The binder covered a largely nonpolar surface on a DUF3368 domain-containing protein from Cyanophyceae, made up of a helical stretch, nearby strands and both ends of the chain shown. The structures and outcomes described here were all computed, and none was observed in an experiment.

Target sequence: MLIKRVIINSSPLIVLFKSKQTDLLPQLFDEILVPGAVWDEVTAGRKNDVAATGLMKVSWAQRIEMTEISPEVLAWDLGKGESAVLGLALKKPGFAVIIDDRAARRCAQSFGVVTMLF

Starting binder, a 67-residue minibinder: DEAAATIRRVISYLEKQAPSTKDPKEKAFYEKFIEKAKSFSSEDSVQEFIQYVLNFLRIFADEFLKQ

Predicted structure:
């Protein structure tokens, strides 16, 4: 199966910016969505934080606002960023998720969301 | 087709990113990764290839580019 569209969580973004490997993401994927909650988490650092400034500079990251997250996701009591990632995935069939948390992975799998671990 | 093109594109990008100024261990780490990544291009799914690349990026960051 071809995976071209992803929703990515905070920790993978932060690690990739700090290791200066984010340019690989647009090589792998055609669309990279970052929920508003995740975007806010990554950019909450200091002005000179590499991940914060990097995310605001790149052209390939699409910030997506979430108005409501499905109660089915909220029942898993995940972090705010993870809930936004999975809530968005349920609204956008054809998007896979890139996550690093075990509970979030179990949640994604329970809904049949294609999941890649970081 | 599209899957094969994606794999070739990513491998080419990784080859350009191989460090020339770093520790010989870091260079060897990249070379071993790229060598195995090339084996995916013949028979493996794109999802498995992408997961392998993501695993490498995490391990590389933990090992060499932390802090």

The binder's first helix lay along target residues D23, L24, Q27 and L28. Its third helix ran from target L2 and I3, across F29 and M116 to F118, and on toward L16, S19 and Q21. Each candidate made one change to the template, the best design up to that point, and was compared with it.

The first candidate carried A61M, in the third helix, where alanine had only grazed target V15 and S19. It was inferior by the score. Methionine packed against target V15 and K18, but elsewhere binder L54 lost target M116 and binder L57 lost target L16. The longer side chain may have found room only by disturbing the fit of its helix.

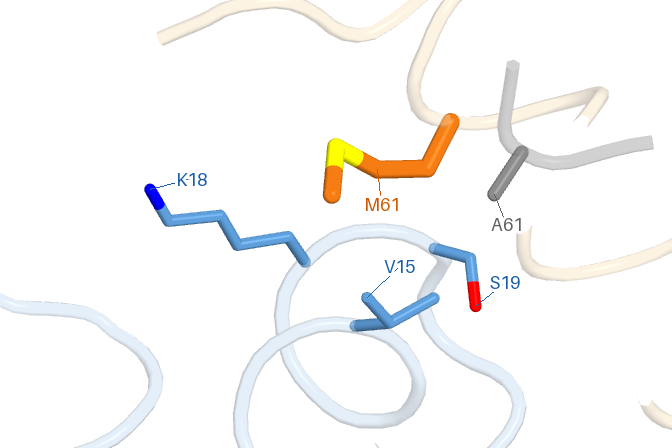
Binder change A61M beside target V15, K18 and S19, with the old side chain in gray, the new one in orange and target residues in blue. Each close-up shows one of several predicted models, with close polar atoms joined by dashes; the description keeps to bonds found in a majority of the models.

V53R replaced a third-helix valine that rested on target L24. By the score, this candidate was far inferior. The complex could no longer be modelled with confidence, so no new contacts could be assigned. A long, charged side chain probably could not be buried against leucine, which offers nothing to compensate for the water that a charge must shed.

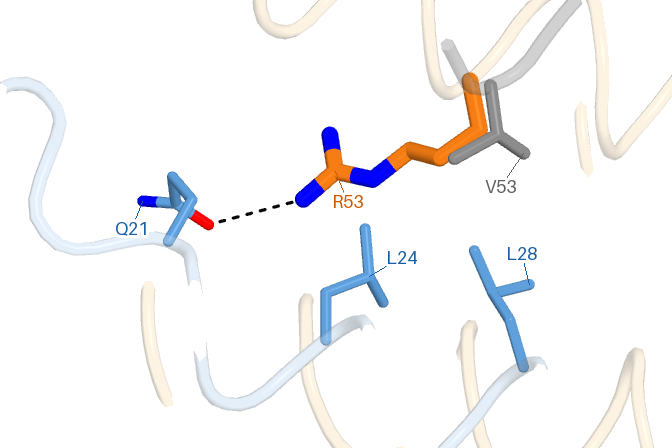
V53R on the binder, shown with target Q21, L24 and L28.

E26K reversed a charge in the second helix, at a glutamate with no lasting contact with the target. The candidate was superior by the score and became the template. Lysine stayed clear of the target too, although binder V53 shifted from target L24 to L28, and binder L65 picked up target K18. Any benefit was presumably indirect, perhaps through the binder's overall charge or its fold.

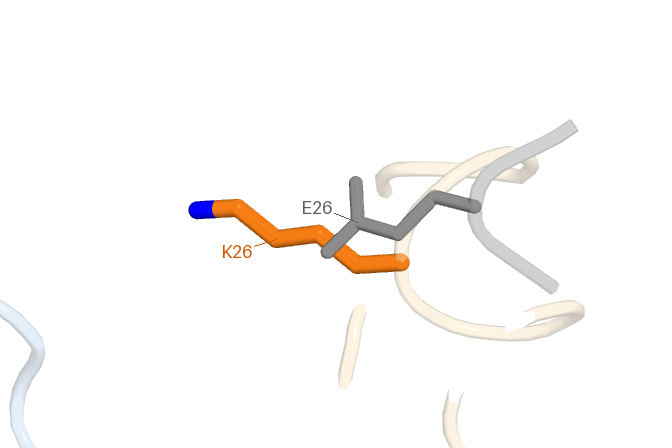
The binder's E26K change, with no target residue near enough to be drawn.

A61V put a branched side chain where alanine lightly brushed target V15, S19 and Q21. The result was far inferior by the score. Valine pressed on target V15 and S19, while binder V53 and L54 lost target L28 and M116, respectively. Valine is less flexible than methionine and less suited to a helix, which may have made its extra bulk harder to accommodate.

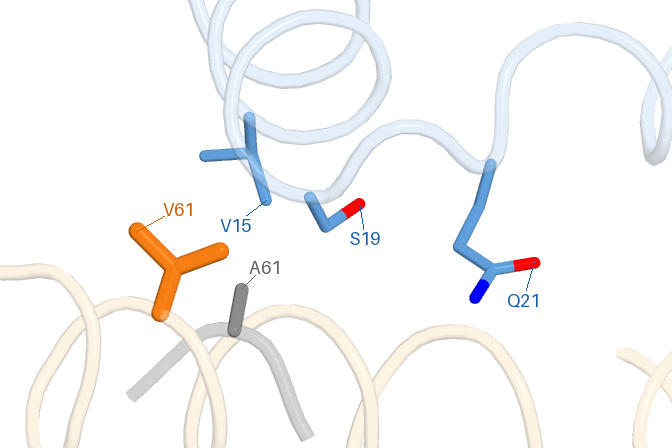
Binder position 61 in A61V, with target V15, S19 and Q21.

In R58I, the residue exchanged was a third-helix arginine lying against target F118. The score placed this candidate far below the template, a clearly inferior result. Isoleucine still packed on that phenylalanine, but the hydrogen bond from the backbone of binder L57 to target Q21 disappeared. Arginine's reach and polar tip may have suited this end of the target chain better than a short, branched hydrocarbon.

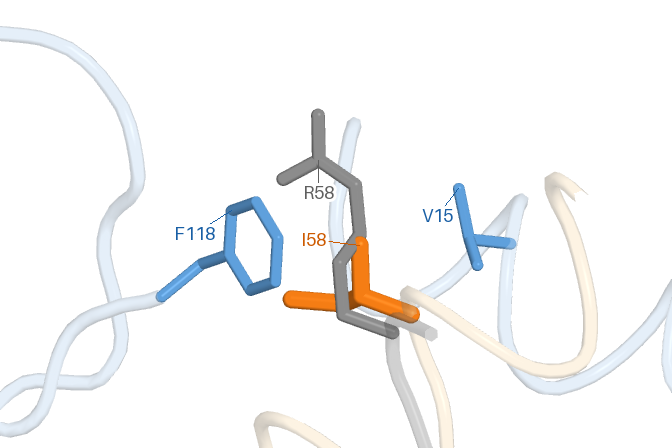
The binder change R58I near target V15 and F118.

N55Y changed a third-helix asparagine that made only glancing contact with target L117. The candidate was level with the template by the score and was not kept. Tyrosine formed no persistent contact with the target, suggesting that this position faced too far outward for a larger ring to help.

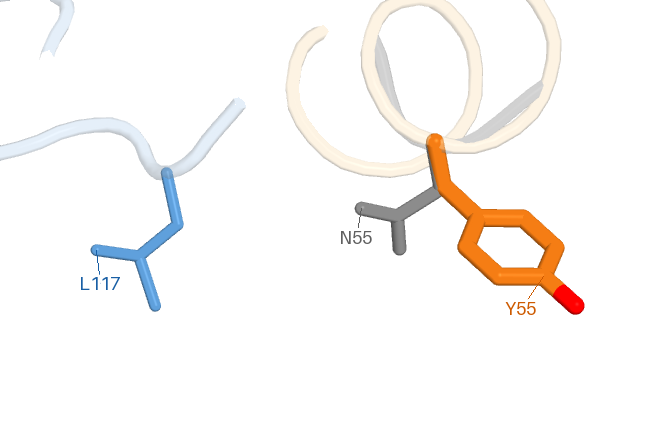
N55Y on the binder, next to target L117.

L57A shortened a third-helix leucine that packed against target L16, Q21 and L24 and hydrogen-bonded to Q21 through its backbone. This candidate proved superior by the score and replaced the template, which now held E26K/L57A. Alanine gave up the side-chain packing but retained the hydrogen bond. Meanwhile binder I50 reached target L28, binder V53 regained target L24 and binder L54 met target I98, although binder L14 lost target L24. Removing bulk probably let the helix settle more closely onto the nonpolar patch.

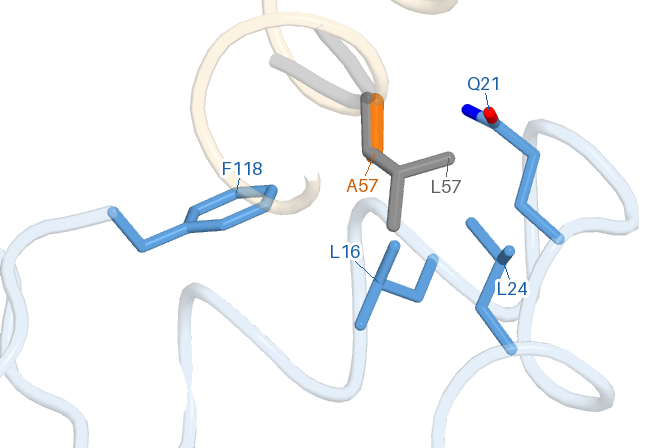
Binder change L57A among target L16, Q21, L24 and F118.

Q51Y altered a third-helix glutamine that both packed on target L117 and hydrogen-bonded to its backbone. By the score it was inferior. Tyrosine leaned on target M116 instead, the hydrogen bond was gone, and neighboring binder I50 lost target I3 and M116. An exposed strand backbone offers polar groups that a glutamine amide can pair with, and the ring apparently made a poor substitute.

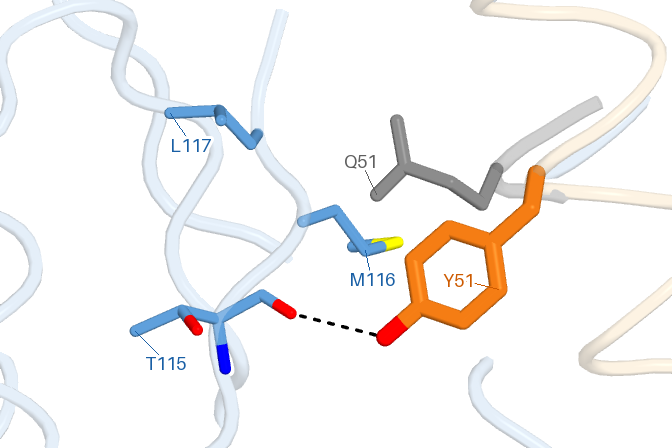
Q51Y on the binder, alongside target T115, M116 and L117.

I50M concerned the third-helix isoleucine nestled among target I3, L28, F29 and M116. The score was essentially unchanged, and the template stayed. Methionine kept the first three of these partners and traded target M116 for L2. One hydrophobic side chain seemed to serve about as well as the other in this cluster.

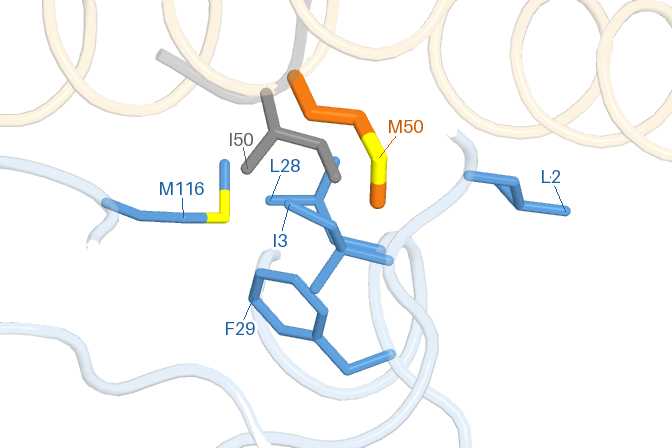
The binder's I50M change, surrounded by target L2, I3, L28, F29 and M116.

V46P introduced proline early in the third helix, in place of a valine touching target L2. The candidate was comparable by the score and was set aside. Proline preserved the contact. Helices tolerate proline best near their beginning, which may explain why it cost nothing evident here.

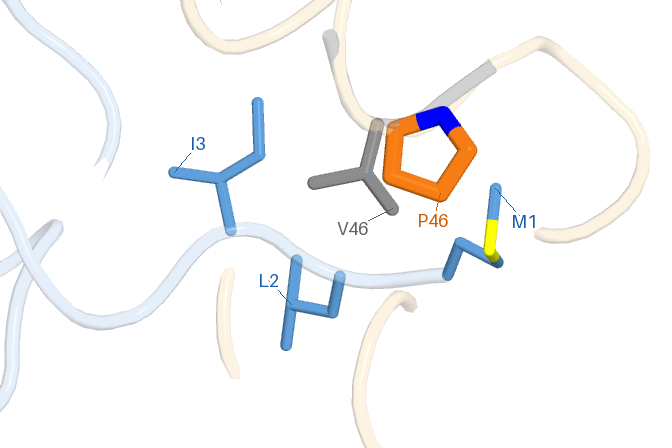
Binder change V46P near target M1, L2 and I3.

F60L removed an aromatic ring, late in the third helix, that rested against target Q21. This was neither superior nor inferior by the score, so phenylalanine remained. Leucine only skimmed the glutamine, implying that close packing on this polar residue had contributed little.

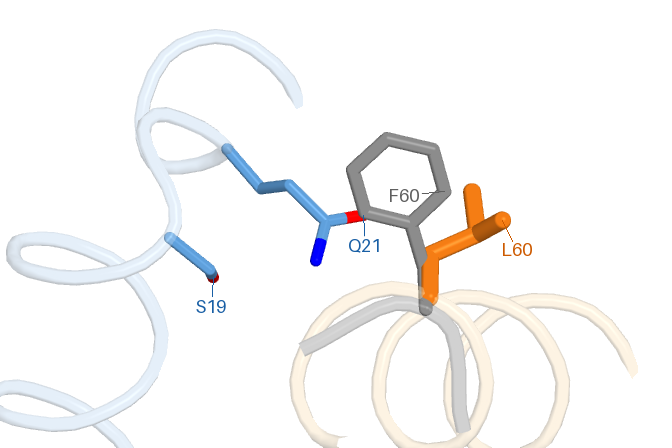
F60L on the binder, with target S19 and Q21.

I50V trimmed one carbon from the isoleucine contacting target I3, L28, F29 and M116. It roughly matched the template by the score and was not carried forward. Valine held on to target F29 and M116 but no longer reached I3 or L28. Together with the methionine result, this suggested that the site accepted nonpolar side chains of several sizes.

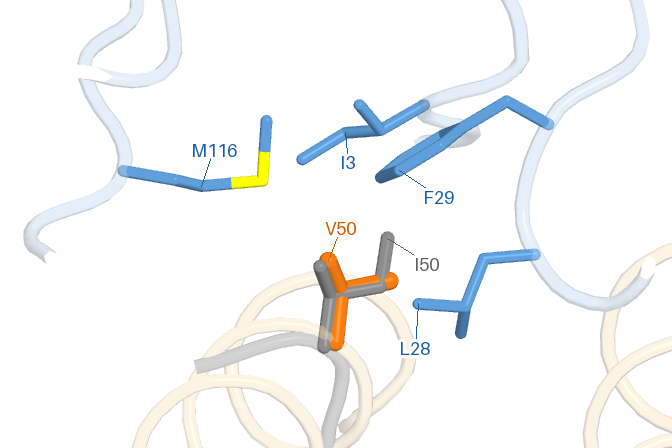
The binder change I50V facing target I3, L28, F29 and M116.

A61E brought a negative charge to the alanine that sat at the fringe of target V15, S19 and Q21. The outcome was far inferior by the score. Glutamate packed on target V15 and S19 without forming a salt bridge to nearby K18, and binder L65 lost its contact with that lysine. All three larger residues had now fared worse than alanine, pointing to limited room, here perhaps compounded by a charge next to valine.

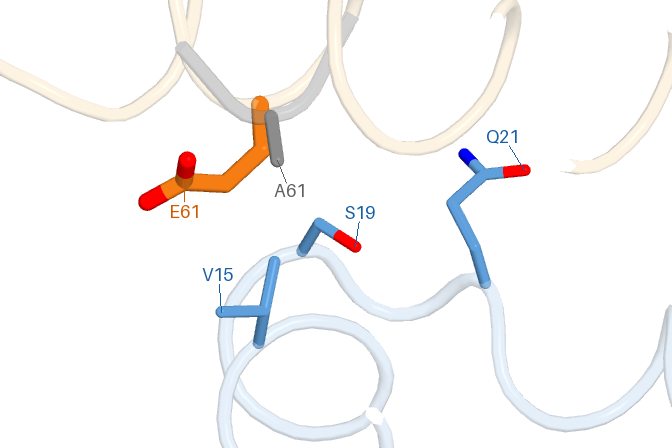
Binder position 61 in A61E, with target V15, S19 and Q21.

L54K replaced the third-helix leucine that lay against target I98, M116 and F118. The score rated the candidate far inferior. No reliable placement of the binder on the target emerged. As with arginine at binder position 53, the likely cause was a charge driven into a nonpolar part of the interface.

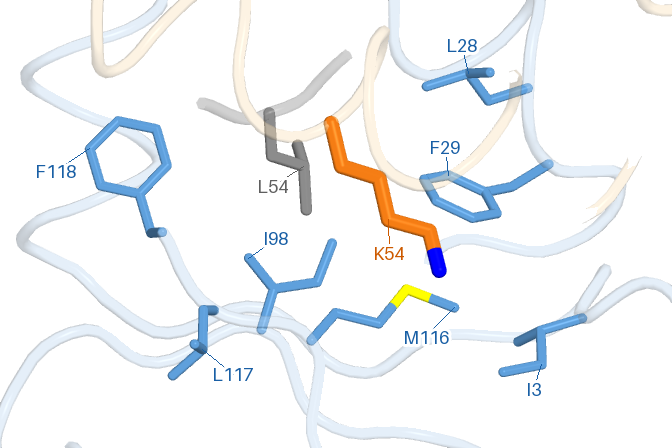
L54K on the binder, amid target residues including F29, I98, M116 and F118.

Y13W enlarged the first-helix aromatic residue lying across target D23, L24 and Q27. It came out inferior by the score. Tryptophan touched the same three residues, and binder L54 lost target I98. That loss had also occurred in candidates that held level, so the contacts offered no clear explanation.

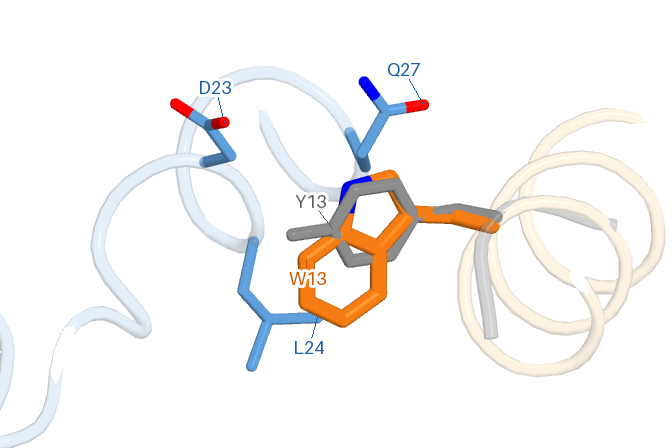
Binder change Y13W over target D23, L24 and Q27.

A3T changed an alanine near the start of the first helix that had no consistent target contact. The candidate was superior by the score and became the template. Threonine had no such contact either, but binder T6 gained packing on target L28, and binder V46 on target I3. A small adjustment of the helices may have been responsible, though the contacts did not show how threonine would cause it.

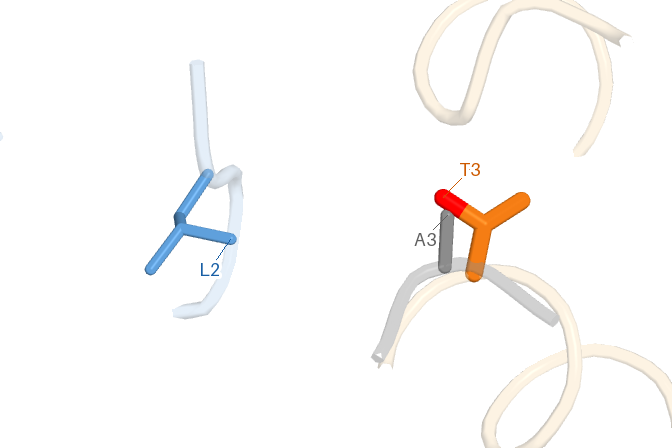
A3T on the binder, near target L2.

The best design overall was A3T/E26K/L57A. It was far superior to the starting binder by the score, and its interface was predicted with confidence.

Final binder: DETAATIRRVISYLEKQAPSTKDPKKKAFYEKFIEKAKSFSSEDSVQEFIQYVLNFARIFADEFLKQ

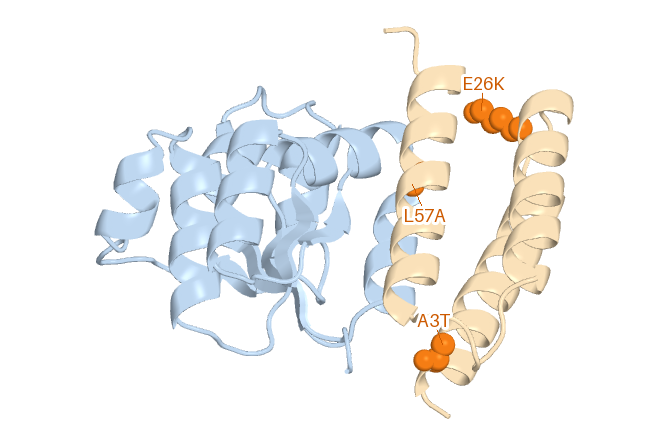
The whole final complex, with the target in pale blue, the binder in pale orange and the side chains that differ from the start as orange spheres.

For this target, the predictions favored a nonpolar core on the binder's third helix, with I50, V53 and L54 covering target I3, L24, L28, F29, I98, M116 and F118. Binder position 50 accepted isoleucine, methionine or valine, whereas a positive charge at 53 or 54 left no confident complex. Further along that helix, small was preferred: alanine outperformed leucine at 57, and methionine, valine and glutamate at 61.

Around the core, predicted binding favored keeping binder Q51 and R58, which in the final model hydrogen-bonded to the backbones of target L117 and F118. On the first helix, tyrosine at 13 was preferred to tryptophan over target D23, L24 and Q27, next to contacts from binder T6, R9 and V10 that were never varied. Binder positions 46, 55 and 60 tolerated the one substitution tried at each, and T3 and K26 helped without steadily touching the target. The changes to avoid, by these predictions, were charges in the core, bulk at 57 or 61, and nonpolar or aromatic replacements for the polar side chains that met the target's backbone.